# Designing a minibinder against OsmC

The target was osmotically inducible protein OsmC from Acidobacteriota, possibly a single domain of it. Its binding site lay mainly along helices bearing charged and aromatic side chains.

Target sequence: MLPGLHKAALSLHPLRLLFLPKGGRMQSASVKWIGEQKFVATSPSGHAITLDSDRESNQAPGPMELLLMALGACTATDVVTILEKKRQKLDSLEIICSGERAKQPPAVWSKLEILYRLRGQLDDTAVRHAIQLSEDKYCSVAAMLRKTAALSWRYEILAPAT

Starting minibinder, 76 residues: QLSDNPRFGGPGRHELIDLEVAIHEAERALERTETSPDAGSPAGRREARELRRLLRELRRQLAELEAIVAAVLAAQ

Computed backbone of the complex, before any changes:
Amino acid sequence: MLPGLHKAALSLHPLRLLFLPKGGRMQSASVKWIGEQKFVATSPSGHAITLDSDRESNQAPGPMELLLMALGACTATDVVTILEKKRQKLDSLEIICSGERAKQPPAVWSKLEILYRLRGQLDDTAVRHAIQLSEDKYCSVAAMLRKTAALSWRYEILAPAT
Amino acid sequence: QLSDNPRFGGPGRHELIDLEVAIHEAERALERTETSPDAGSPAGRREARELRRLLRELRRQLAELEAIVAAVLAAQ
Repeated sequence: MLPGLHKAALSLHPLRLLFLPKGGRMQSASVKWIGEQKFVATSPSGHAITLDSDRESNQAPGPMELLLMALGACTATDVVTILEKKRQKLDSLEIICSGERAKQPPAVWSKLEILYRLRGQLDDTAVRHAIQLSEDKYCSVAAMLRKTAALSWRYEILAPAT
Repeated sequence: QLSDNPRFGGPGRHELIDLEVAIHEAERALERTETSPDAGSPAGRREARELRRLLRELRRQLAELEAIVAAVLAAQ
């Protein structure tokens, strides 16, 4: 442990960050109306999804649902990465994001709960640390949503699938 | 969540996380040393002192890297 910790720390060099690609330019997503309450949204990276705000039609996710999906996707990316760096064997991960809407317009997410369901050869302390790092420091979507919602999380470590 | 930085999660994210993981591993090692039957022995006390010194250095490096990353982001 100690030799690996020492070696990892010594691999960091401040000047490496001066050569990172420039970021921080304004990025644009487009949303094009295609009739009724349906839209095609295109990301800054050029990927499209469909949206449907009409729950009777119900042909695609709505805008508030996308926020739940973005929250789960963001923290899932963190957790997979962190568990890999902690040398944990992750076999599956499912994240369930649930929320309550405020009772007054504009009916924001006022309460959010994230359930992490994991399978693998996983140390409980390692899983808790990975989730904590994501939720407290590295999940951009959680950081944004926490400004307007009470956000909590819990997890379940399930037996490995055979 | 993907950025215009080829590395996922913005500048220095992997390096920051590597330090966070190393710090946590050292913290766990210190806890094991301090709760061991040998914690009061000369060897146990030496190991704990070495781990505390390592933790101080890792935490200093994390703070320095966070400042560098913040400066890079501000320059963009």

All structures and effects on binding were computed, so they are plausible estimates and not measurements. Each trial made substitutions in the reference, the best binder so far, and was compared with it.

## The binder's helices and flanking loops

Trial 1 combined Arg28→Glu, Leu62→Lys and Glu66→Val. Arg28 had formed a salt bridge with target Asp123 and rested against Thr125, while Leu62 grazed target Lys137 and Glu66 paired with it. This form was predicted to grip the target far less tightly. No reliable pose emerged, plausibly because both salt bridges were removed.

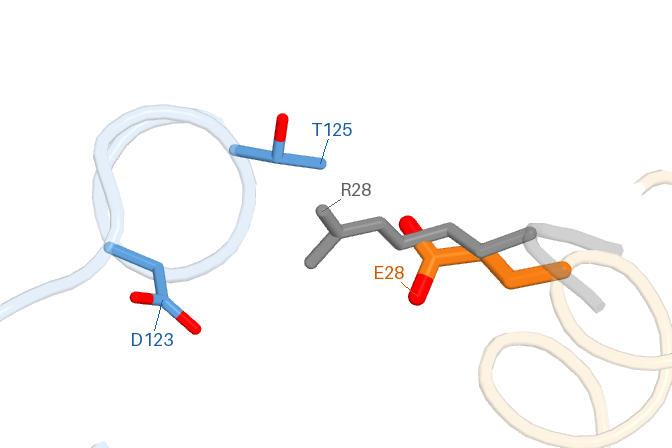
Arg28→Glu near target Asp123 and Thr125, with the old side chain gray, the new one orange and target residues blue. The close-ups each come from a single predicted structure, whose polar contacts are dashed; only those that persist from model to model count as bonds in the text.

Trial 2 made Ala22→Val, Glu47→Ser and Gln76→Ser. Ala22 had brushed target Leu5, Glu47 had no lasting contact, and Gln76 lay against target Gly23. All told, predicted binding was about the same, and the reference stayed. Val22 still brushed Leu5 and Ser76 skimmed target Gly23 and Gly24, suggesting peripheral roles.

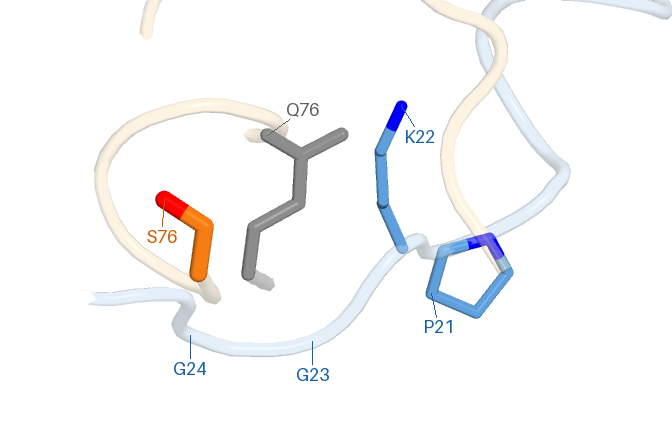
Gln76→Ser beside target Pro21, Lys22, Gly23 and Gly24.

Trial 3 introduced Glu20→Met. The glutamate had nestled against target Leu133, Lys137 and Tyr138, with a salt bridge to the lysine and a hydrogen bond to the tyrosine. The computed outcome for binding was a steep decline. The binder could not be placed confidently, probably because methionine could replace neither polar interaction.

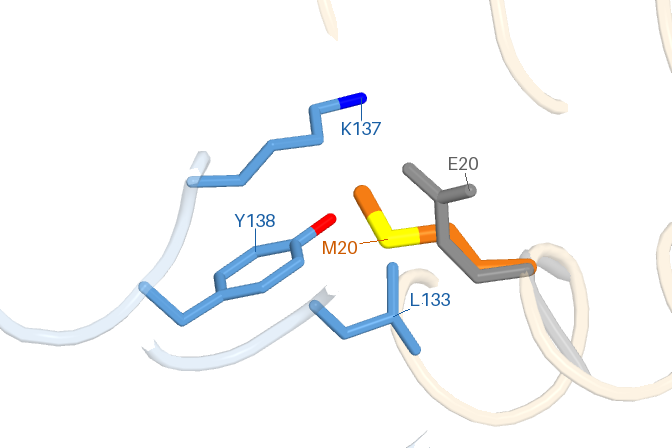
Glu20→Met overlaid on the earlier pose, near target Leu133, Lys137 and Tyr138.

Trial 4 brought together Pro6→Trp, Arg7→Asn and His14→Glu. Only His14 had held a steady contact, lying against target Lys85 and hydrogen-bonding to it. In the model, the substitutions appeared to leave the binder worse at binding. Without a dependable pose, the cause remained unclear.

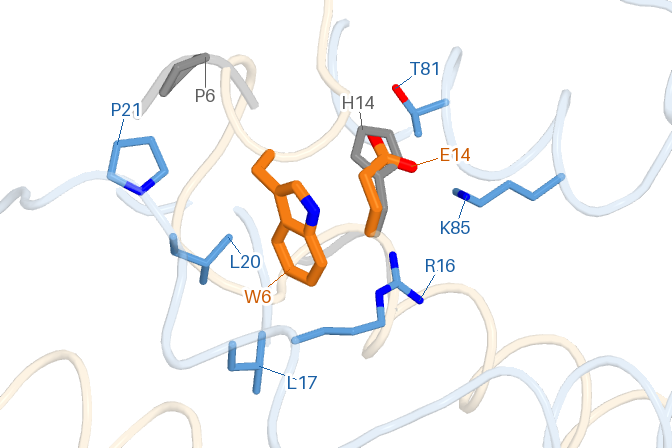
Pro6→Trp and His14→Glu overlaid on the earlier pose, with target residues including Leu17, Leu20, Thr81 and Lys85.

Trial 5 made Leu58→Gln, where leucine had just reached target Ala9. This form was expected to grip about as tightly and was not kept. Gln58 hydrogen-bonded to the backbone of target Leu5, while binder Glu25 lost its contact there, perhaps an even trade.

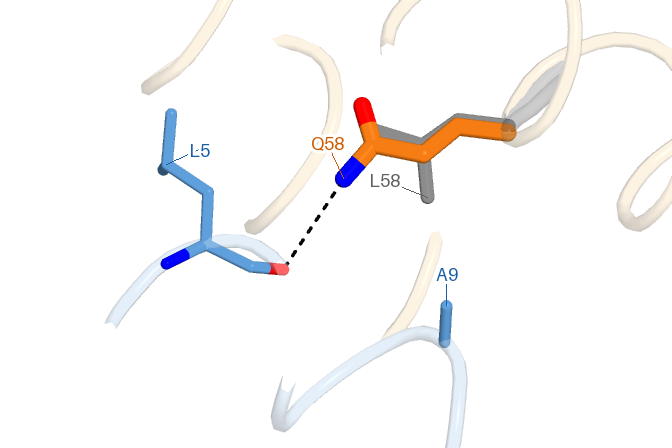
Leu58→Gln near target Leu5 and Ala9.

## The first helix and the loop before it

Trial 6 introduced His24→Trp. The histidine had hydrogen-bonded to target Lys86 and leaned on His129. All told, the variant was predicted to bind far more strongly, and it became the reference. In a shifted pose, Trp24 lay against target Lys86, Thr125, Ala126 and His129. Its larger ring probably buried enough surface to outweigh the lost hydrogen bond.

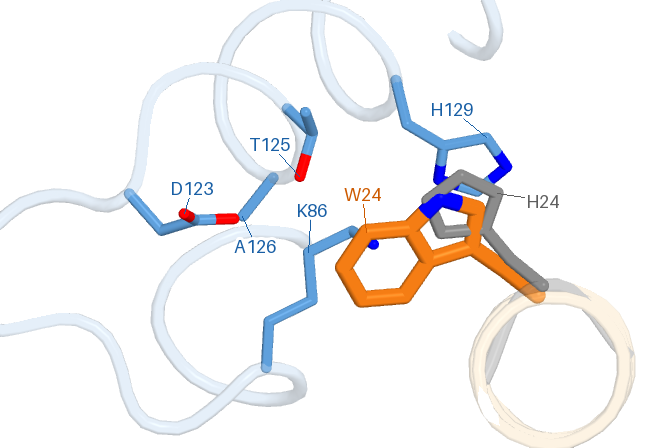
His24→Trp among target Lys86, Thr125, Ala126 and His129.

Trial 7 made Phe8→His in the loop, where phenylalanine had rested on target Thr77 and Asp78. The modelled outcome for binding was a decline. His8 kept only Thr77, so reduced packing may have been the cost in this setting.

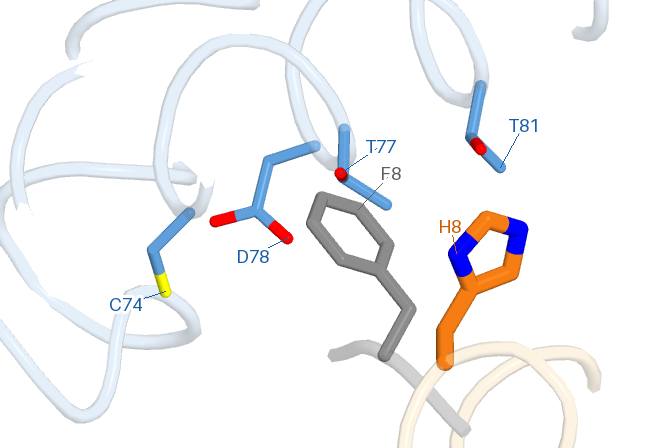
Phe8→His near target Cys74, Thr77, Asp78 and Thr81.

Trial 8 introduced Arg13→Tyr. Arginine had formed a salt bridge with target Asp78, touched Tyr138 and hydrogen-bonded to that tyrosine's backbone. In the model, the substitution appeared to improve binding, and it was carried forward with Trp24. Tyr13 hydrogen-bonded to target Asp78 and sat against Thr81 and Tyr138, while binder Ile17 regained contact with Tyr138. The ring seemingly added packing while still offering the aspartate a partner.

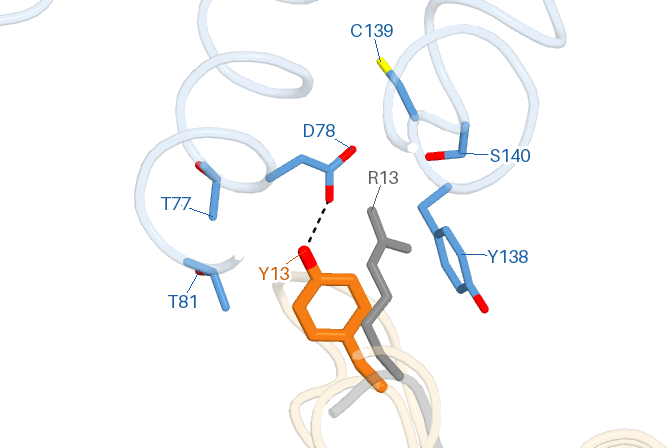
Arg13→Tyr with target residues including Asp78, Thr81 and Tyr138.

## Along the first helix's contact face

Trial 9 combined Tyr13→Asn, Glu20→Trp and Arg28→Thr. On the target, Tyr13 had engaged Asp78, Thr81 and Tyr138, while Glu20 and Arg28 paired with Lys137 and Asp123, respectively. This form was computed to grip far less tightly. It found no convincing pose, possibly because ring packing and charge pairing vanished together.

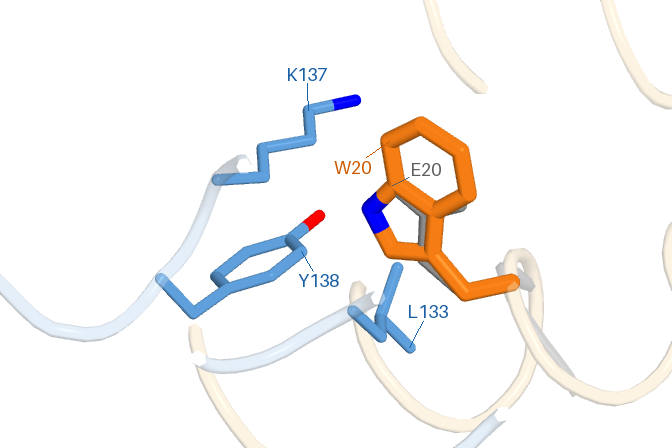
Glu20→Trp overlaid on the earlier pose, near target Leu133, Lys137 and Tyr138.

Trial 10 made Glu20→Asp, Trp24→His and Arg28→Met, altering the partners of target Lys137, the His129 patch and Asp123. All told, predicted binding was little different, and the reference stood. Asp20 preserved glutamate's interactions, His24 touched only target His129, and Met28 grazed Thr125. New hydrogen bonds from the backbone of binder Leu16 and Ile17 to target Tyr138 may have offset the losses.

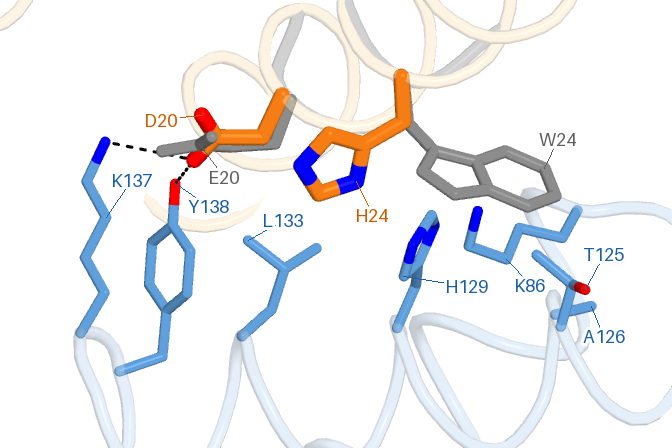
Glu20→Asp and Trp24→His with target residues including Lys86, His129, Lys137 and Tyr138.

Trial 11 made Glu20→Trp alone, at the position facing target Leu133, Lys137 and Tyr138. The predicted result was weaker binding. Tryptophan touched the same residues and kept the hydrogen bond to Tyr138, but Lys137 lost its salt bridges to both binder position 20 and Glu66. Bulk apparently could not replace charge.

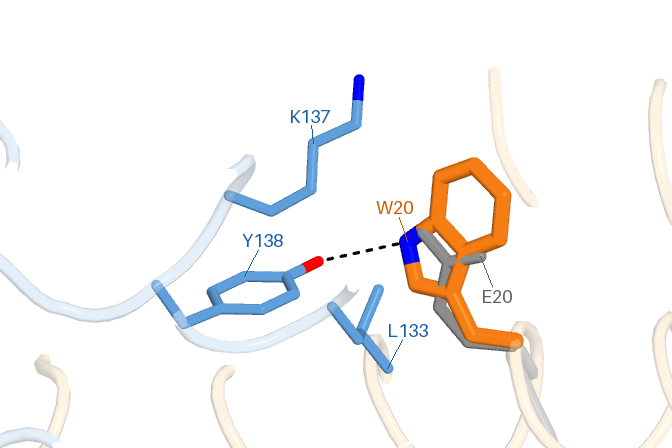
Glu20→Trp near target Leu133, Lys137 and Tyr138, with the old binder overlaid on the new pose.

Trial 12 combined Tyr13→Gln, His14→Gln and Glu66→Asp. Tyr13 had spanned target Asp78, Thr81 and Tyr138, His14 had met Lys85, and Glu66 had paired with Lys137. In the model, the binder appeared worse at binding. Asp66 kept the salt bridge, but Gln13 retained only target Tyr138 and Gln14 made glancing contacts, pointing tentatively to the first helix.

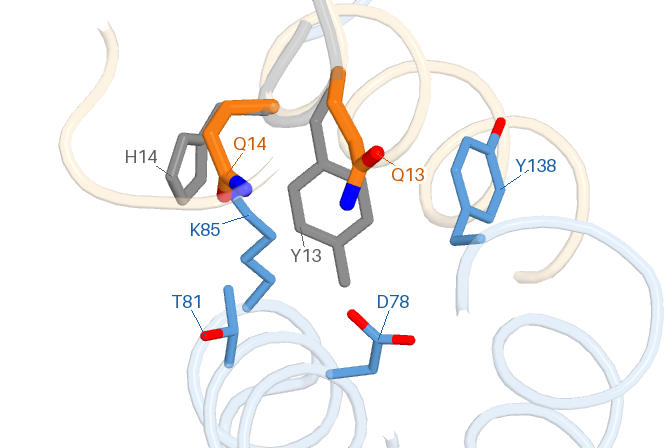
Tyr13→Gln and His14→Gln near target Asp78, Thr81, Lys85 and Tyr138.

Trial 13 introduced Trp24→Thr, where the ring had covered target Lys86, Thr125, Ala126 and His129. This form was predicted to hold less tightly. Thr24 hydrogen-bonded to Lys86 and touched His129, but was probably too small to cover the rest.

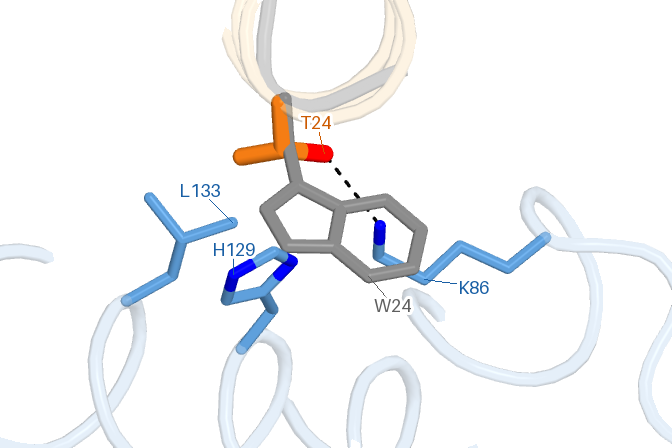
Trp24→Thr near target Lys86, His129 and Leu133.

Trial 14 made Trp24→His alone, against that same patch. All told, the variant was computed to bind more weakly. His24 hydrogen-bonded to target Lys86 and met His129, but no longer packed against Thr125 or Ala126. This supported the idea that the accompanying substitutions had compensated in trial 10.

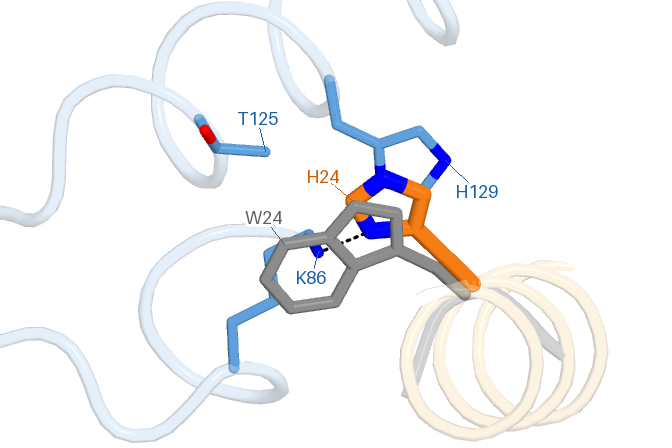
Trp24→His near target Lys86, Thr125 and His129.

Trial 15 introduced Tyr13→Ser at the contact with target Asp78, Thr81 and Tyr138. The outcome was a large drop in predicted binding. Ser13 made no lasting contact, presumably because its hydroxyl sat on too short a side chain.

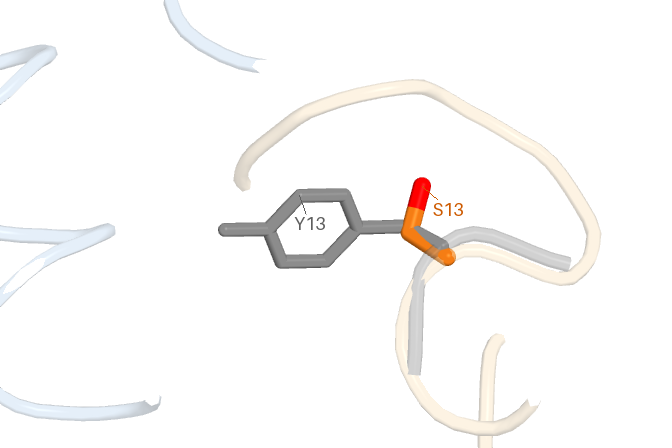
Tyr13→Ser, with no target residue close enough to be drawn.

Trial 16 combined Phe8→Lys, His14→Glu and Glu20→Leu. On the target, Phe8 had touched Cys74 and Thr77, His14 had met Lys85, and Glu20 had engaged Leu133, Lys137 and Tyr138. In the model, binding appeared far worse. No trustworthy pose emerged; losing the acid at position 20 was a plausible cause, though not isolated here.

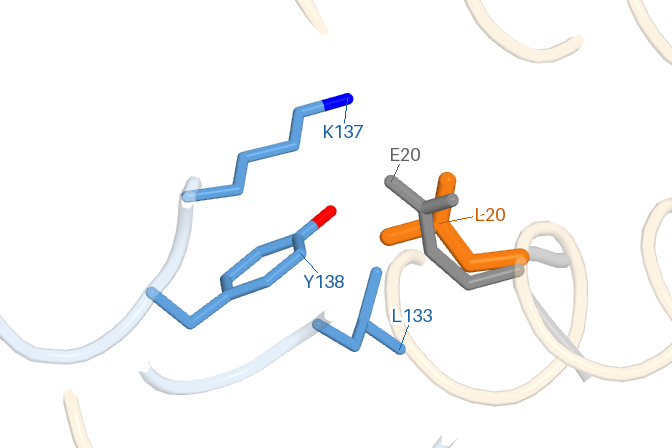
Glu20→Leu overlaid on the earlier pose, near target Leu133, Lys137 and Tyr138.

Trial 17 made Tyr13→His, replacing the residue that met target Asp78, Thr81 and Tyr138. This form was expected to grip less tightly. His13 kept the Asp78 hydrogen bond and Tyr138 contact but lost Thr81, suggesting that ring size mattered too.

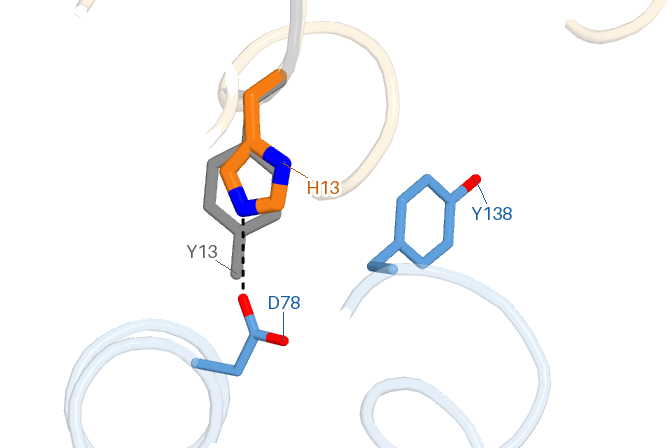
Tyr13→His near target Asp78 and Tyr138.

## The second helix and the N-terminal loop

Trial 18 introduced Leu62→Tyr, where leucine had skimmed target Lys137 and Tyr138. All told, the variant was predicted to bind more weakly. Tyr62 hydrogen-bonded to both, but the pose shifted and binder Tyr13 left target Thr81. The new bonds may have come at the expense of the existing fit.

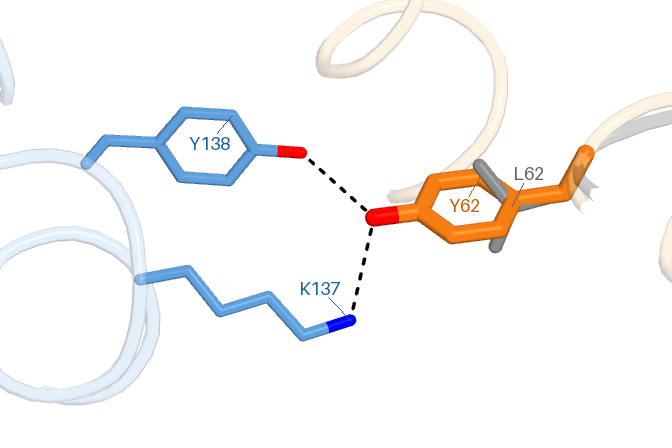
Leu62→Tyr near target Lys137 and Tyr138.

Trial 19 combined Asp4→Asn, Phe8→His and Val72→Ile. Asp4 had grazed target Arg25, Phe8 had rested on Cys74 and Thr77, and Val72 had no steady partner. The computed outcome for binding was an improvement, and all three were kept. Asn4 and Ile72 made no lasting contacts. His8 retained the packing and hydrogen-bonded to target Asp78, while binder Arg7 gained a hydrogen bond to target His47. These bonds may have helped, but Phe8→His alone had fared worse before Tyr13 arrived, so no single substitution could be credited.

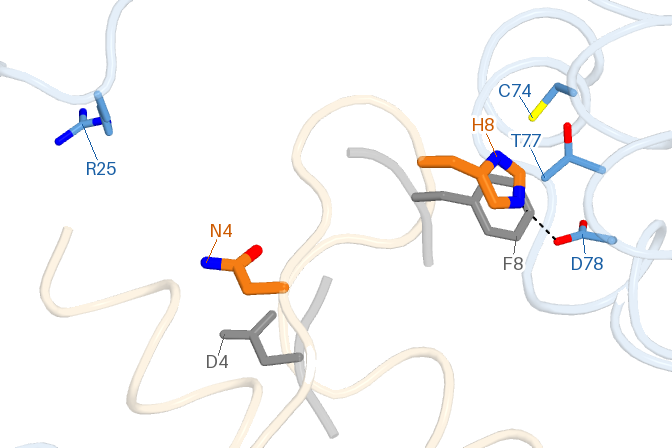
Phe8→His and Asp4→Asn near target Arg25, Cys74, Thr77 and Asp78.

## The whole interface

The best design carried Asp4→Asn, Phe8→His, Arg13→Tyr, His24→Trp and Val72→Ile. It was predicted to bind far better than the start, with a confidently modelled interface.

Final sequence: QLSNNPRHGGPGYHELIDLEVAIWEAERALERTETSPDAGSPAGRREARELRRLLRELRRQLAELEAIVAAILAAQ

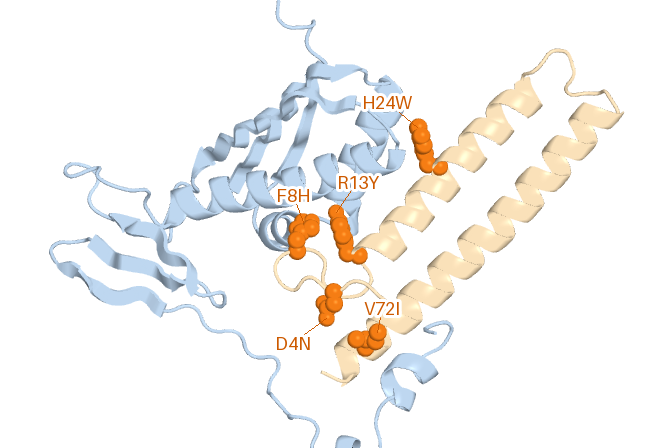
The final complex, with the target pale blue, the binder pale orange and substituted side chains as orange spheres.

The predictions favored an interface carried by the binder's first helix. Position 13 suited tyrosine, which could hydrogen-bond to target Asp78 while packing against Thr81 and Tyr138. Position 20 suited an acid facing target Lys137 and Tyr138, and position 24 a broad aromatic ring spanning target Lys86, Thr125, Ala126 and His129.

Around these, binder Leu16, Ile17 and Val21 supplied nonpolar packing, and Asp18, Arg28 and Glu66 paired with target Lys85, Asp123 and Lys137, respectively. Histidine at binder position 8 was favored only in combination. The predictions generally argued against smaller side chains at 13 or 24, removing the charge at 20, or placing tyrosine at 62.